# A nanobody interface on L-threonylcarbamoyladenylate synthase

The nanobody covered a surface of L-threonylcarbamoyladenylate synthase, from unclassified Candidatus Kentron, where the N-terminal strand meets neighboring helices and loops. This patch combines hydrophobic side chains, exposed backbone and charged groups. All structures here were computed rather than measured, so every effect on binding should be read as a prediction.

Target sequence: MIVSSLPVAGESPKTIDFASKVIREGGFVIIPTDTTYAIAADATNEQAVRAVIGLKGRSASKAMSIIVSGYDEIERYADPNDRTRRIIRSLLPGPVTLLLPVNQDCTSLVCADKTVGIRIPKSEFCTALAKQTGVPLTATSANASGQPDTYILRDAIEQLGALGTQIAFAVDGGELPLHRPSTIIDLCGDESGYDRPRIVREGALSMEELMKKIDEC

Starting nanobody: EVQLVESGGGLVQPGGSLRLSCAASGRTIRTFISGWYRQAPGKGRELVAGISRDGDFTGYADSVKGRFTISRDNAKNTLYLQMNSLRPEDTAVYYCAFYGRLEDTTDGVPYTYWGQGTLVTVSS

Modelled complex:
Amino acid sequence: MIVSSLPVAGESPKTIDFASKVIREGGFVIIPTDTTYAIAADATNEQAVRAVIGLKGRSASKAMSIIVSGYDEIERYADPNDRTRRIIRSLLPGPVTLLLPVNQDCTSLVCADKTVGIRIPKSEFCTALAKQTGVPLTATSANASGQPDTYILRDAIEQLGALGTQIAFAVDGGELPLHRPSTIIDLCGDESGYDRPRIVREGALSMEELMKKIDEC
Amino acid sequence: EVQLVESGGGLVQPGGSLRLSCAASGRTIRTFISGWYRQAPGKGRELVAGISRDGDFTGYADSVKGRFTISRDNAKNTLYLQMNSLRPEDTAVYYCAFYGRLEDTTDGVPYTYWGQGTLVTVSS
């Protein structure tokens, strides 16, 4: 795989351009996020999504999360109510994955279940890449099945081993500072009209910080 | 199908130069992101250099930056590695690799096309 290092500060337009080309052509890129290193592909491309699932060895578990470039794109994939929209704006960008009810007009595999995972990472690189690509990006962790998440690109490449030779490009963002995965919160509600947020996983955003932000909505 | 044949390996003294070639057949080289890997005895394959489909983006391992240059000739359907200022630690079997596209899958996972390799020995 080709590797490109991000600068400590400033822009990386050639790296974003190349990553965008790889993704638009149905390829994969290992990218830094605000939490873990992730495998990014075109989330609207069925073959690419199936290939990411196959690369990770995923069985029939929960839906794959996506990175969007901003709030405007969330409603193409999800159907939040007004309170949920306020919660979204309080938590994103941030080290949080929001499980939302799918938009019924969405035909992507990421909408194949009744829920979709949405991210806007606190990362200028992720935002710029998603915007440049013009499609949402897959956001699965760049790790081997059953192994810890990765926060250094070398660890991601080592964990993937021979499977990593199938990934054409990687972006080295250095050591990711949080050393925790995203906090996952379910905002879908249920058939009984329950609308209270449910914590699926406490990660980089603590339960205390999460509840404080939600209570302000 | 895609077949890749490397050539240009051999014995060279430290500080010498070699140019490796990877002749592709079956499909045009512009279809693929491509690169060079090497494998020293008792080690895994490591990346050496890579090049984009358009040729406008290249990447190198830190150990070869400034000494090696990846290039290609679309008319000859050939990928190249120019290796200058060779060192004993560059001794390895060198492989070209073409990253499969979405139509190049086994069980939904894209596979990479590999050549058979060419040996480079850097020794006094």

Numbering runs sequentially along each chain and follows no antibody scheme. Target residues are marked as such, and all others belong to the nanobody.

At the start, I33, S52 and F57 lay against target F18, while R53 and R101 formed salt bridges with target E25. Y37 and Y99 hydrogen-bonded to the backbone of target M1. Each step was made from, and compared with, the best design so far, called the reference.

## The CDR3 loop and the base of CDR2

Step 1 combined T106->K, D107->G and G108->P in CDR3, and computed binding went up. Neither T106 nor D107 had held a steady contact, and G108 had only grazed target R50 and A51. Afterwards G107 and P108 brushed target Q47, while K106 sat near the like charge of target R50. F57 gained contact with target T15, but L102 and V109 lost their packing. These contacts do not readily explain the gain. All three mutations entered the reference.

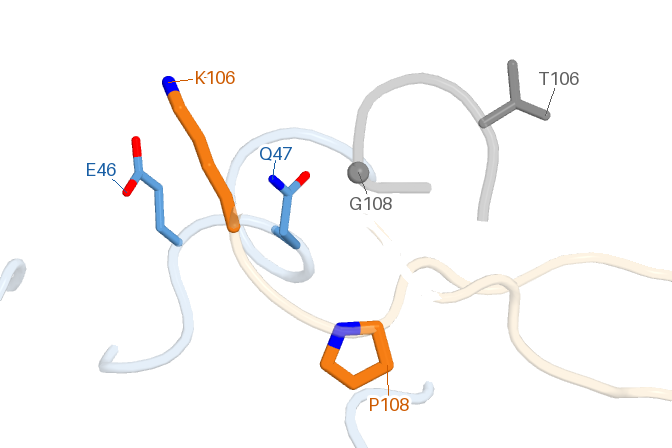
T106->K and G108->P near target E46 and Q47, with the old binder laid onto the new pose, old side chains in gray, new ones in orange and target residues in blue. These views use one predicted model apiece and draw its polar contacts as dashes; the text counts only contacts that most of the models share.

Step 2 made G50->W in CDR2, and computed binding went down sharply. G50 had lightly touched target I2, and the variant could not be placed reliably on the target. Glycine has no side chain, so this spot probably lacked room for an indole ring.

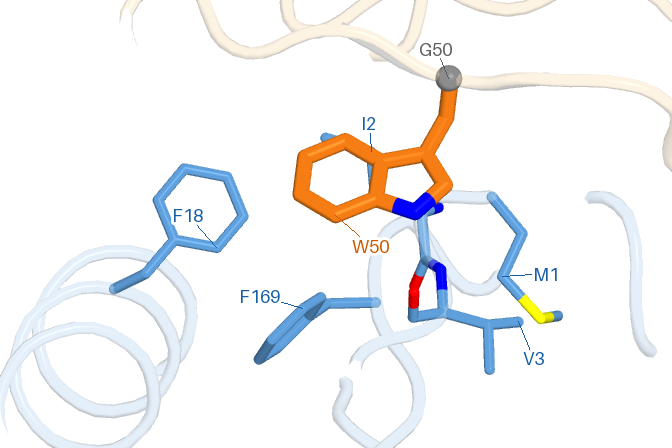
G50->W laid onto the earlier design's pose, with target M1, I2, V3, F18 and F169.

With P108->G and T112->P in CDR3, step 3 sent computed binding up. Position 108 still only brushed target Q47, while P112 packed against target T165, whose backbone T112 had hydrogen-bonded. Y99 took up a hydrogen bond to that backbone, and two contacts of the starting design reappeared: R101 with target E25 and L102 with target G26. Exchanging a rigid and a flexible position may have helped the loop settle, although neither mutation was tested alone. Both were kept.

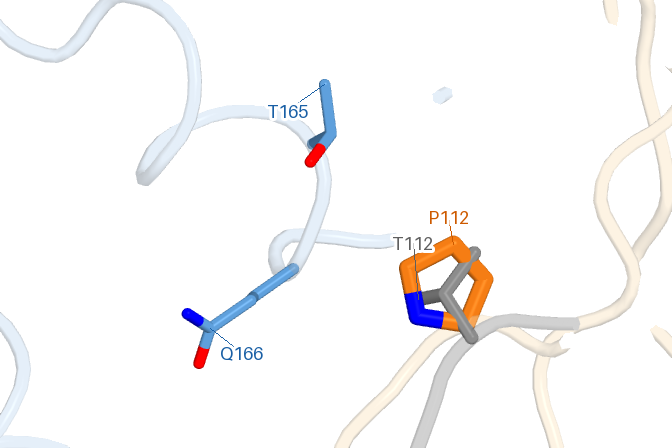
T112->P beside target T165 and Q166.

Step 4, the CDR3 reversion K106->T, brought computed binding far down. K106 had no lasting target contact in the reference, yet the threonine variant had no dependable pose. The contacts leave this loss unexplained, and lysine stayed.

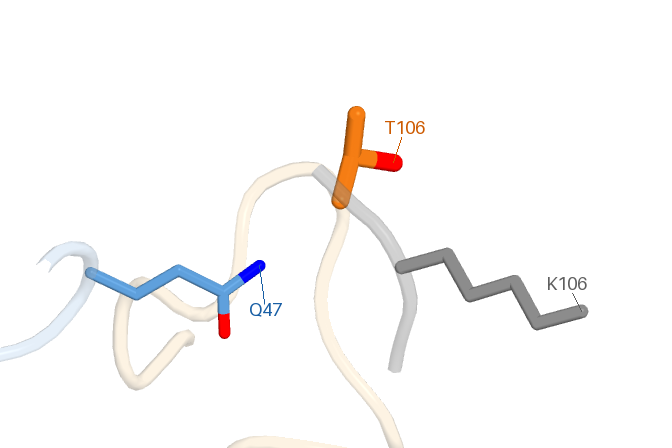
K106->T laid onto the earlier design's pose, with target Q47.

## CDR2 and CDR3 around target F18, E25 and Q47

Step 5 introduced R53->L in CDR2, and computed binding went up by a large margin. R53 had formed a salt bridge with target E25, whereas L53 made no steady contact. The pose shifted, and CDR1 became more involved: R30 paired with target E25, F32 packed against target V22 and I33 reached target F169. Y99 lost its hydrogen bond to target M1 and its packing with target Q166, and R101 stopped packing against target E25. The benefit probably came from this rearrangement, since leucine itself added no contact. The variant became the reference.

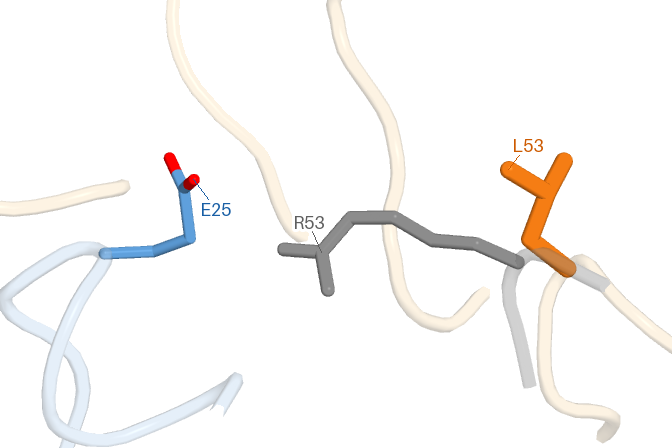
R53->L with target E25.

After L53->Y in CDR2 and K106->T and G108->P in CDR3, computed binding in step 6 stayed about level. Positions 53 and 106 made no steady contact before or after. P108 only grazed target Q47, to which the backbone of G108 had hydrogen-bonded. Threonine at 106 was tolerated here, unlike in step 4, so its effect apparently depended on the surrounding sequence or pose. The reference was unchanged.

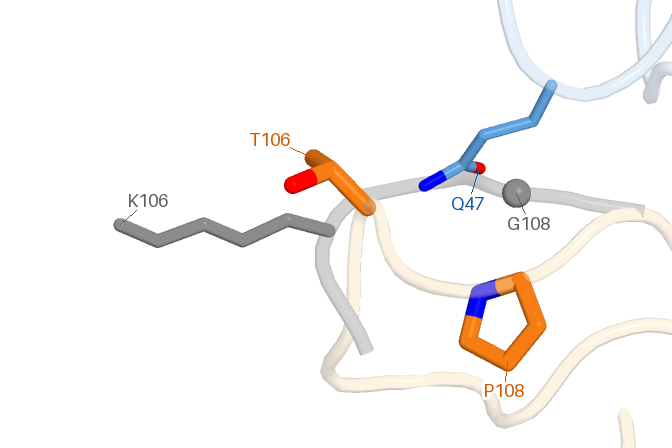
G108->P and K106->T with target Q47.

Step 7 paired F57->L in CDR2 with R101->K in CDR3, and computed binding went up. F57 had spread across target S4, K14, T15, F18 and F169, while the smaller L57 met only hydrophobic partners, target I2, F18 and F169. K101 preserved arginine's salt bridge with target E25 and its hydrogen bond to that residue's backbone. Y99 moved its backbone hydrogen bond from target T165 to target Q166 and packed there, while F32 lost target V22 and I33 lost target F169. Leucine may have suited the nonpolar patch better, but the two effects were not separated. Both mutations were carried forward.

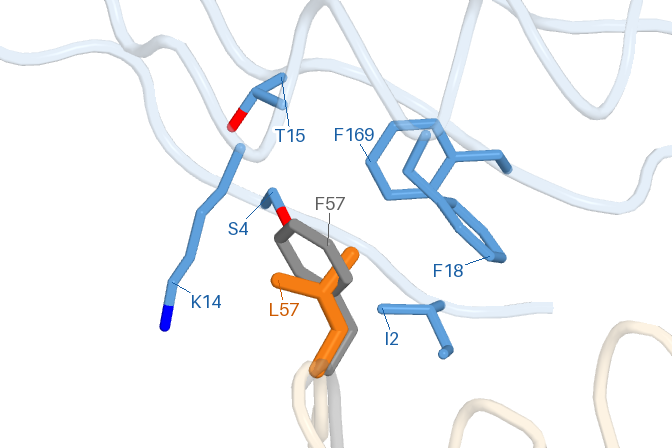
F57->L among target I2, S4, K14, T15, F18 and F169.

In step 8, G50->E and S52->P in CDR2, together with K101->R in CDR3, drove computed binding steeply down. No reliable pose emerged. In the reference, G50 lay at the edge of target M1 and I2, S52 rested on target F18 and K101 paired with target E25. Arginine had made the same pairing earlier, so suspicion falls on CDR2, where glutamate could have crowded a charge against nonpolar residues and proline could have distorted the backbone.

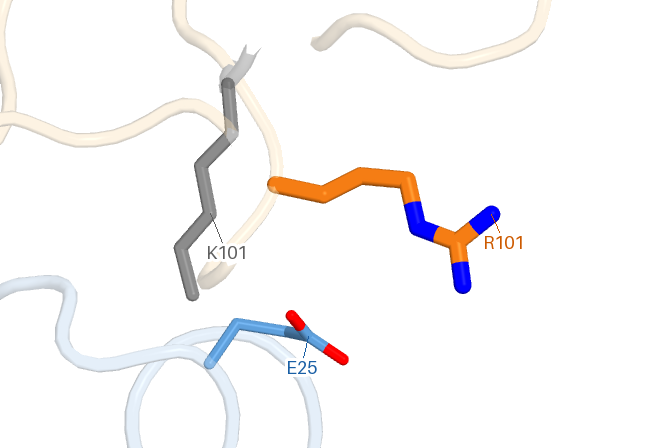
K101->R laid onto the earlier design's pose, with target E25.

Step 9 tried S52->K in CDR2 and V109->L in CDR3, and computed binding went down. K52 still packed against target F18. L109 kept valine's contacts with target Q47 and A48 but exchanged target F28 for target G26. The pose shifted, with K101 gaining packing against target E25 and Y99 losing it against target Q166. Either longer side chain may have disturbed the fit, and neither was retained.

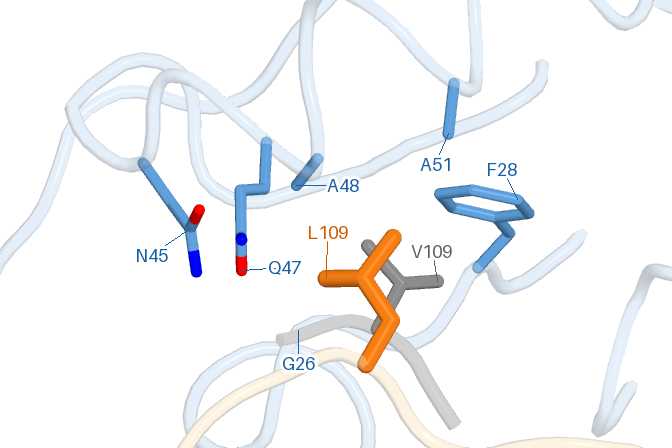
V109->L among target G26, F28, N45, Q47, A48 and A51.

## Position 99 and the target's N-terminal strand

Step 10 joined L57->F in CDR2 to Y99->G in CDR3, which took computed binding far down. The variant had no trustworthy pose. L57 had packed against target I2, F18 and F169, a patch that had accepted phenylalanine in earlier references. The likelier cause was therefore glycine, which removed the side chain that had packed against target Q166 and A168 and hydrogen-bonded to the target backbone.

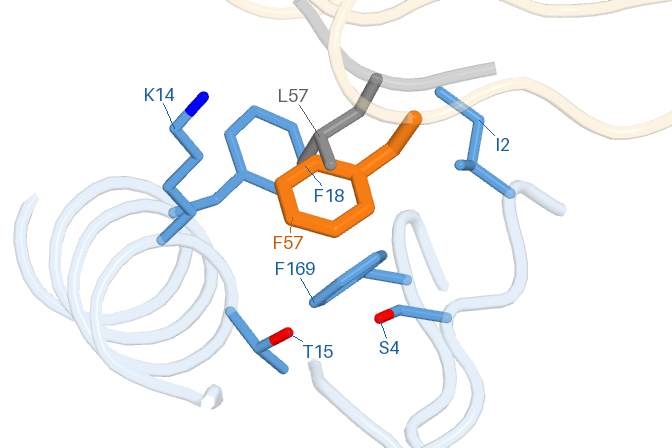
L57->F with target I2, S4, K14, T15, F18 and F169.

When step 11 placed G50->D in CDR2 and Y99->W in CDR3, computed binding went down heavily. Where glycine had made little contact, D50 packed against target M1 and I2 and hydrogen-bonded to their backbone. W99 kept target A168 and reached target V22 and G27, but lost tyrosine's hold on target Q166. D56 gained target K14, and framework W114 lost target T165. The new contacts may not have repaid the cost of burying a carboxylate or losing the tyrosine hydroxyl.

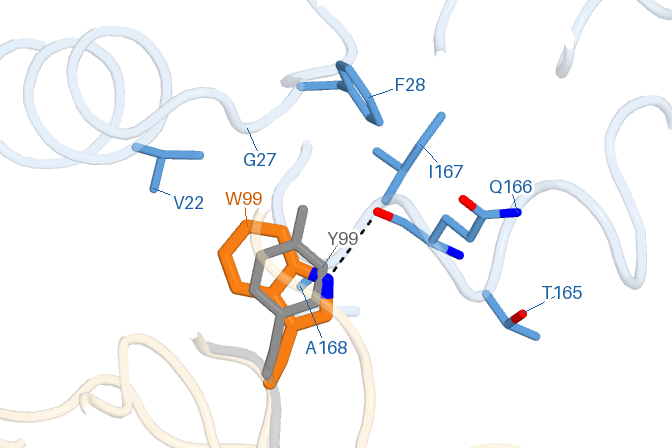
Y99->W among target V22, G27, F28, T165, Q166, I167 and A168.

Step 12 made the single CDR2 mutation G59->F, and computed binding went down sharply. G59 had just touched target I2 and V3, and the variant found no convincing pose. As at position 50, an aromatic ring probably could not fit so close to the target's N-terminal strand.

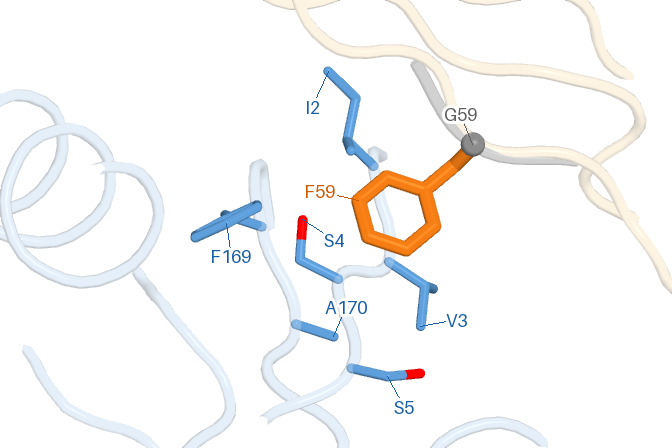
G59->F laid onto the earlier design's pose, with target I2, V3, S4, S5, F169 and A170.

Y99->E alone in CDR3, step 13, pushed computed binding far down. The variant could not be positioned with confidence. Glutamate lacks the ring that had lain against target Q166 and A168, and when charged it cannot donate a hydrogen bond to a backbone carbonyl. This result isolated position 99 and supported the inference that losing tyrosine had contributed in steps 10 and 11. None of steps 10 to 13 changed the reference.

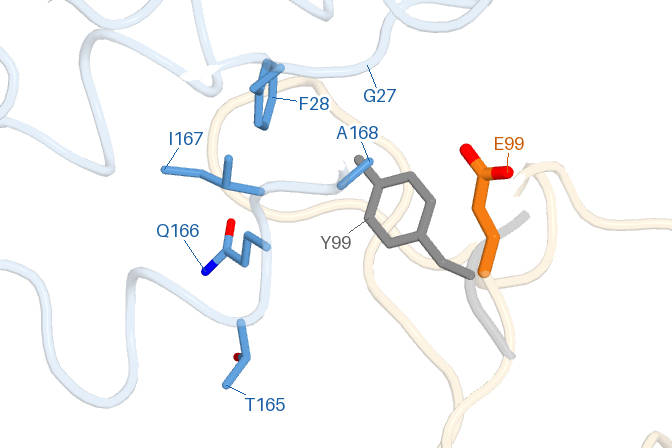
Y99->E laid onto the earlier design's pose, with target G27, F28, T165, Q166, I167 and A168.

## Along the target helix from K14 to E25

Step 14 combined L57->F in CDR2 with P112->I in CDR3, and computed binding hardly moved. F57 again reached target S4, K14 and T15 in place of target I2, and I112 packed against target T165, which proline had only skimmed. Other gains included a salt bridge between D56 and target K14. Against these, Y37 lost its hydrogen bond to target M1, and Y99 lost its contacts with target Q166. The changes may have offset one another, and neither mutation was kept.

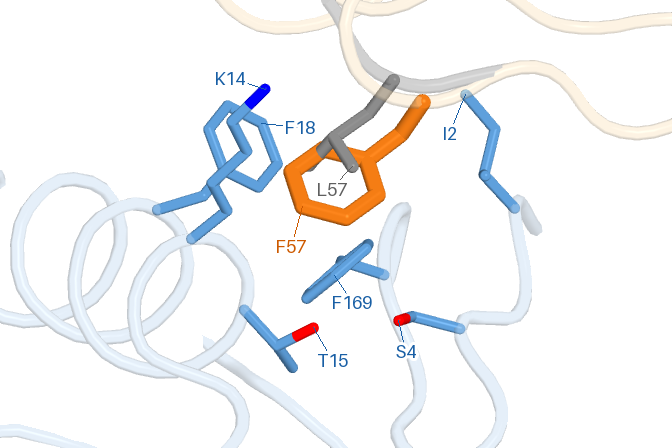
L57->F beside target I2, S4, K14, T15, F18 and F169.

In step 15, F32->R in CDR1 left computed binding essentially unchanged. F32 had rested against target E25. R32 packed against target F18, K21 and E25 and formed a salt bridge with the glutamate, but also approached the positive charge of target K21. R30 lost its own bridge to target E25, and Y99 moved from target Q166 to the backbone of target T165. One salt bridge seems simply to have replaced another, and the reference stood.

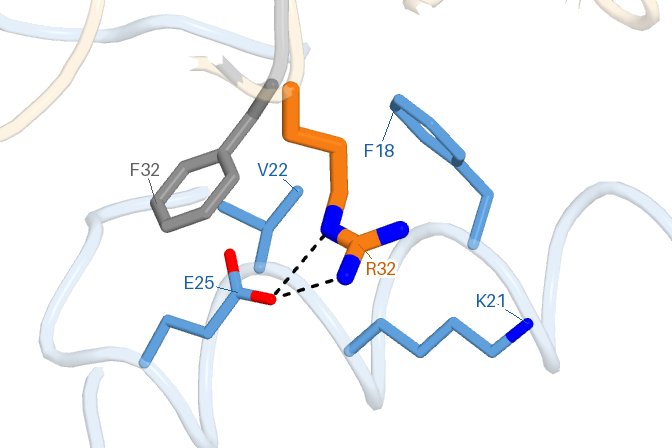
F32->R with target F18, K21, V22 and E25.

## The whole interface

The best design overall was the reference from step 7, with computed binding far above that of the start. It carried R53->L, F57->L, R101->K, T106->K, D107->G and T112->P.

Final nanobody: EVQLVESGGGLVQPGGSLRLSCAASGRTIRTFISGWYRQAPGKGRELVAGISLDGDLTGYADSVKGRFTISRDNAKNTLYLQMNSLRPEDTAVYYCAFYGKLEDTKGGVPYPYWGQGTLVTVSS

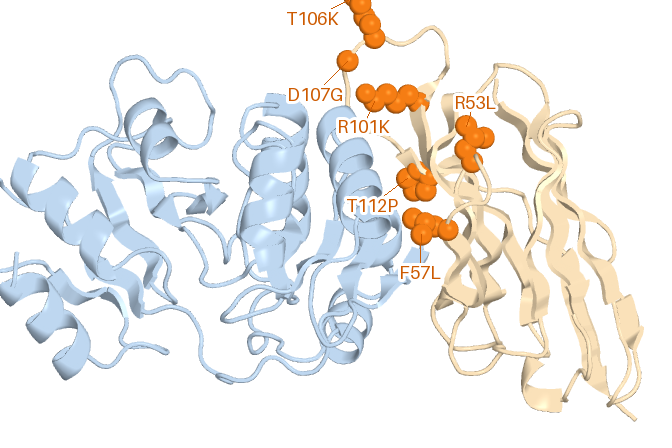
The final complex, with the target in pale blue, the nanobody in pale orange and side chains that differ from the start as orange spheres.

The predictions favor hydrophobic side chains at 33 and 57 over target I2 and F18, with a small serine beside them at 52. Leucine and phenylalanine were both workable at 57. They favor tyrosine at 99, which combines ring packing with a hydrogen bond to the target backbone. Target E25 suits positive partners, here R30 and K101, although placement mattered: leucine was preferred to arginine at 53, and arginine at 32 added no net benefit.

In the best model, G108, V109 and P110 covered the region around target F28 and Q47. Framework Y37 and L47 held target M1, and W114 lay against target T165.

The predictions argue against bulky replacements for G50 and G59, and against giving up Y99. Acidic residues at 50, proline or lysine at 52 and leucine at 109 are also suspect, though they were tested only in combinations. Lysine is the safer choice at 106, where one substitution sharply lowered computed binding even though the residue had no steady contact with the target.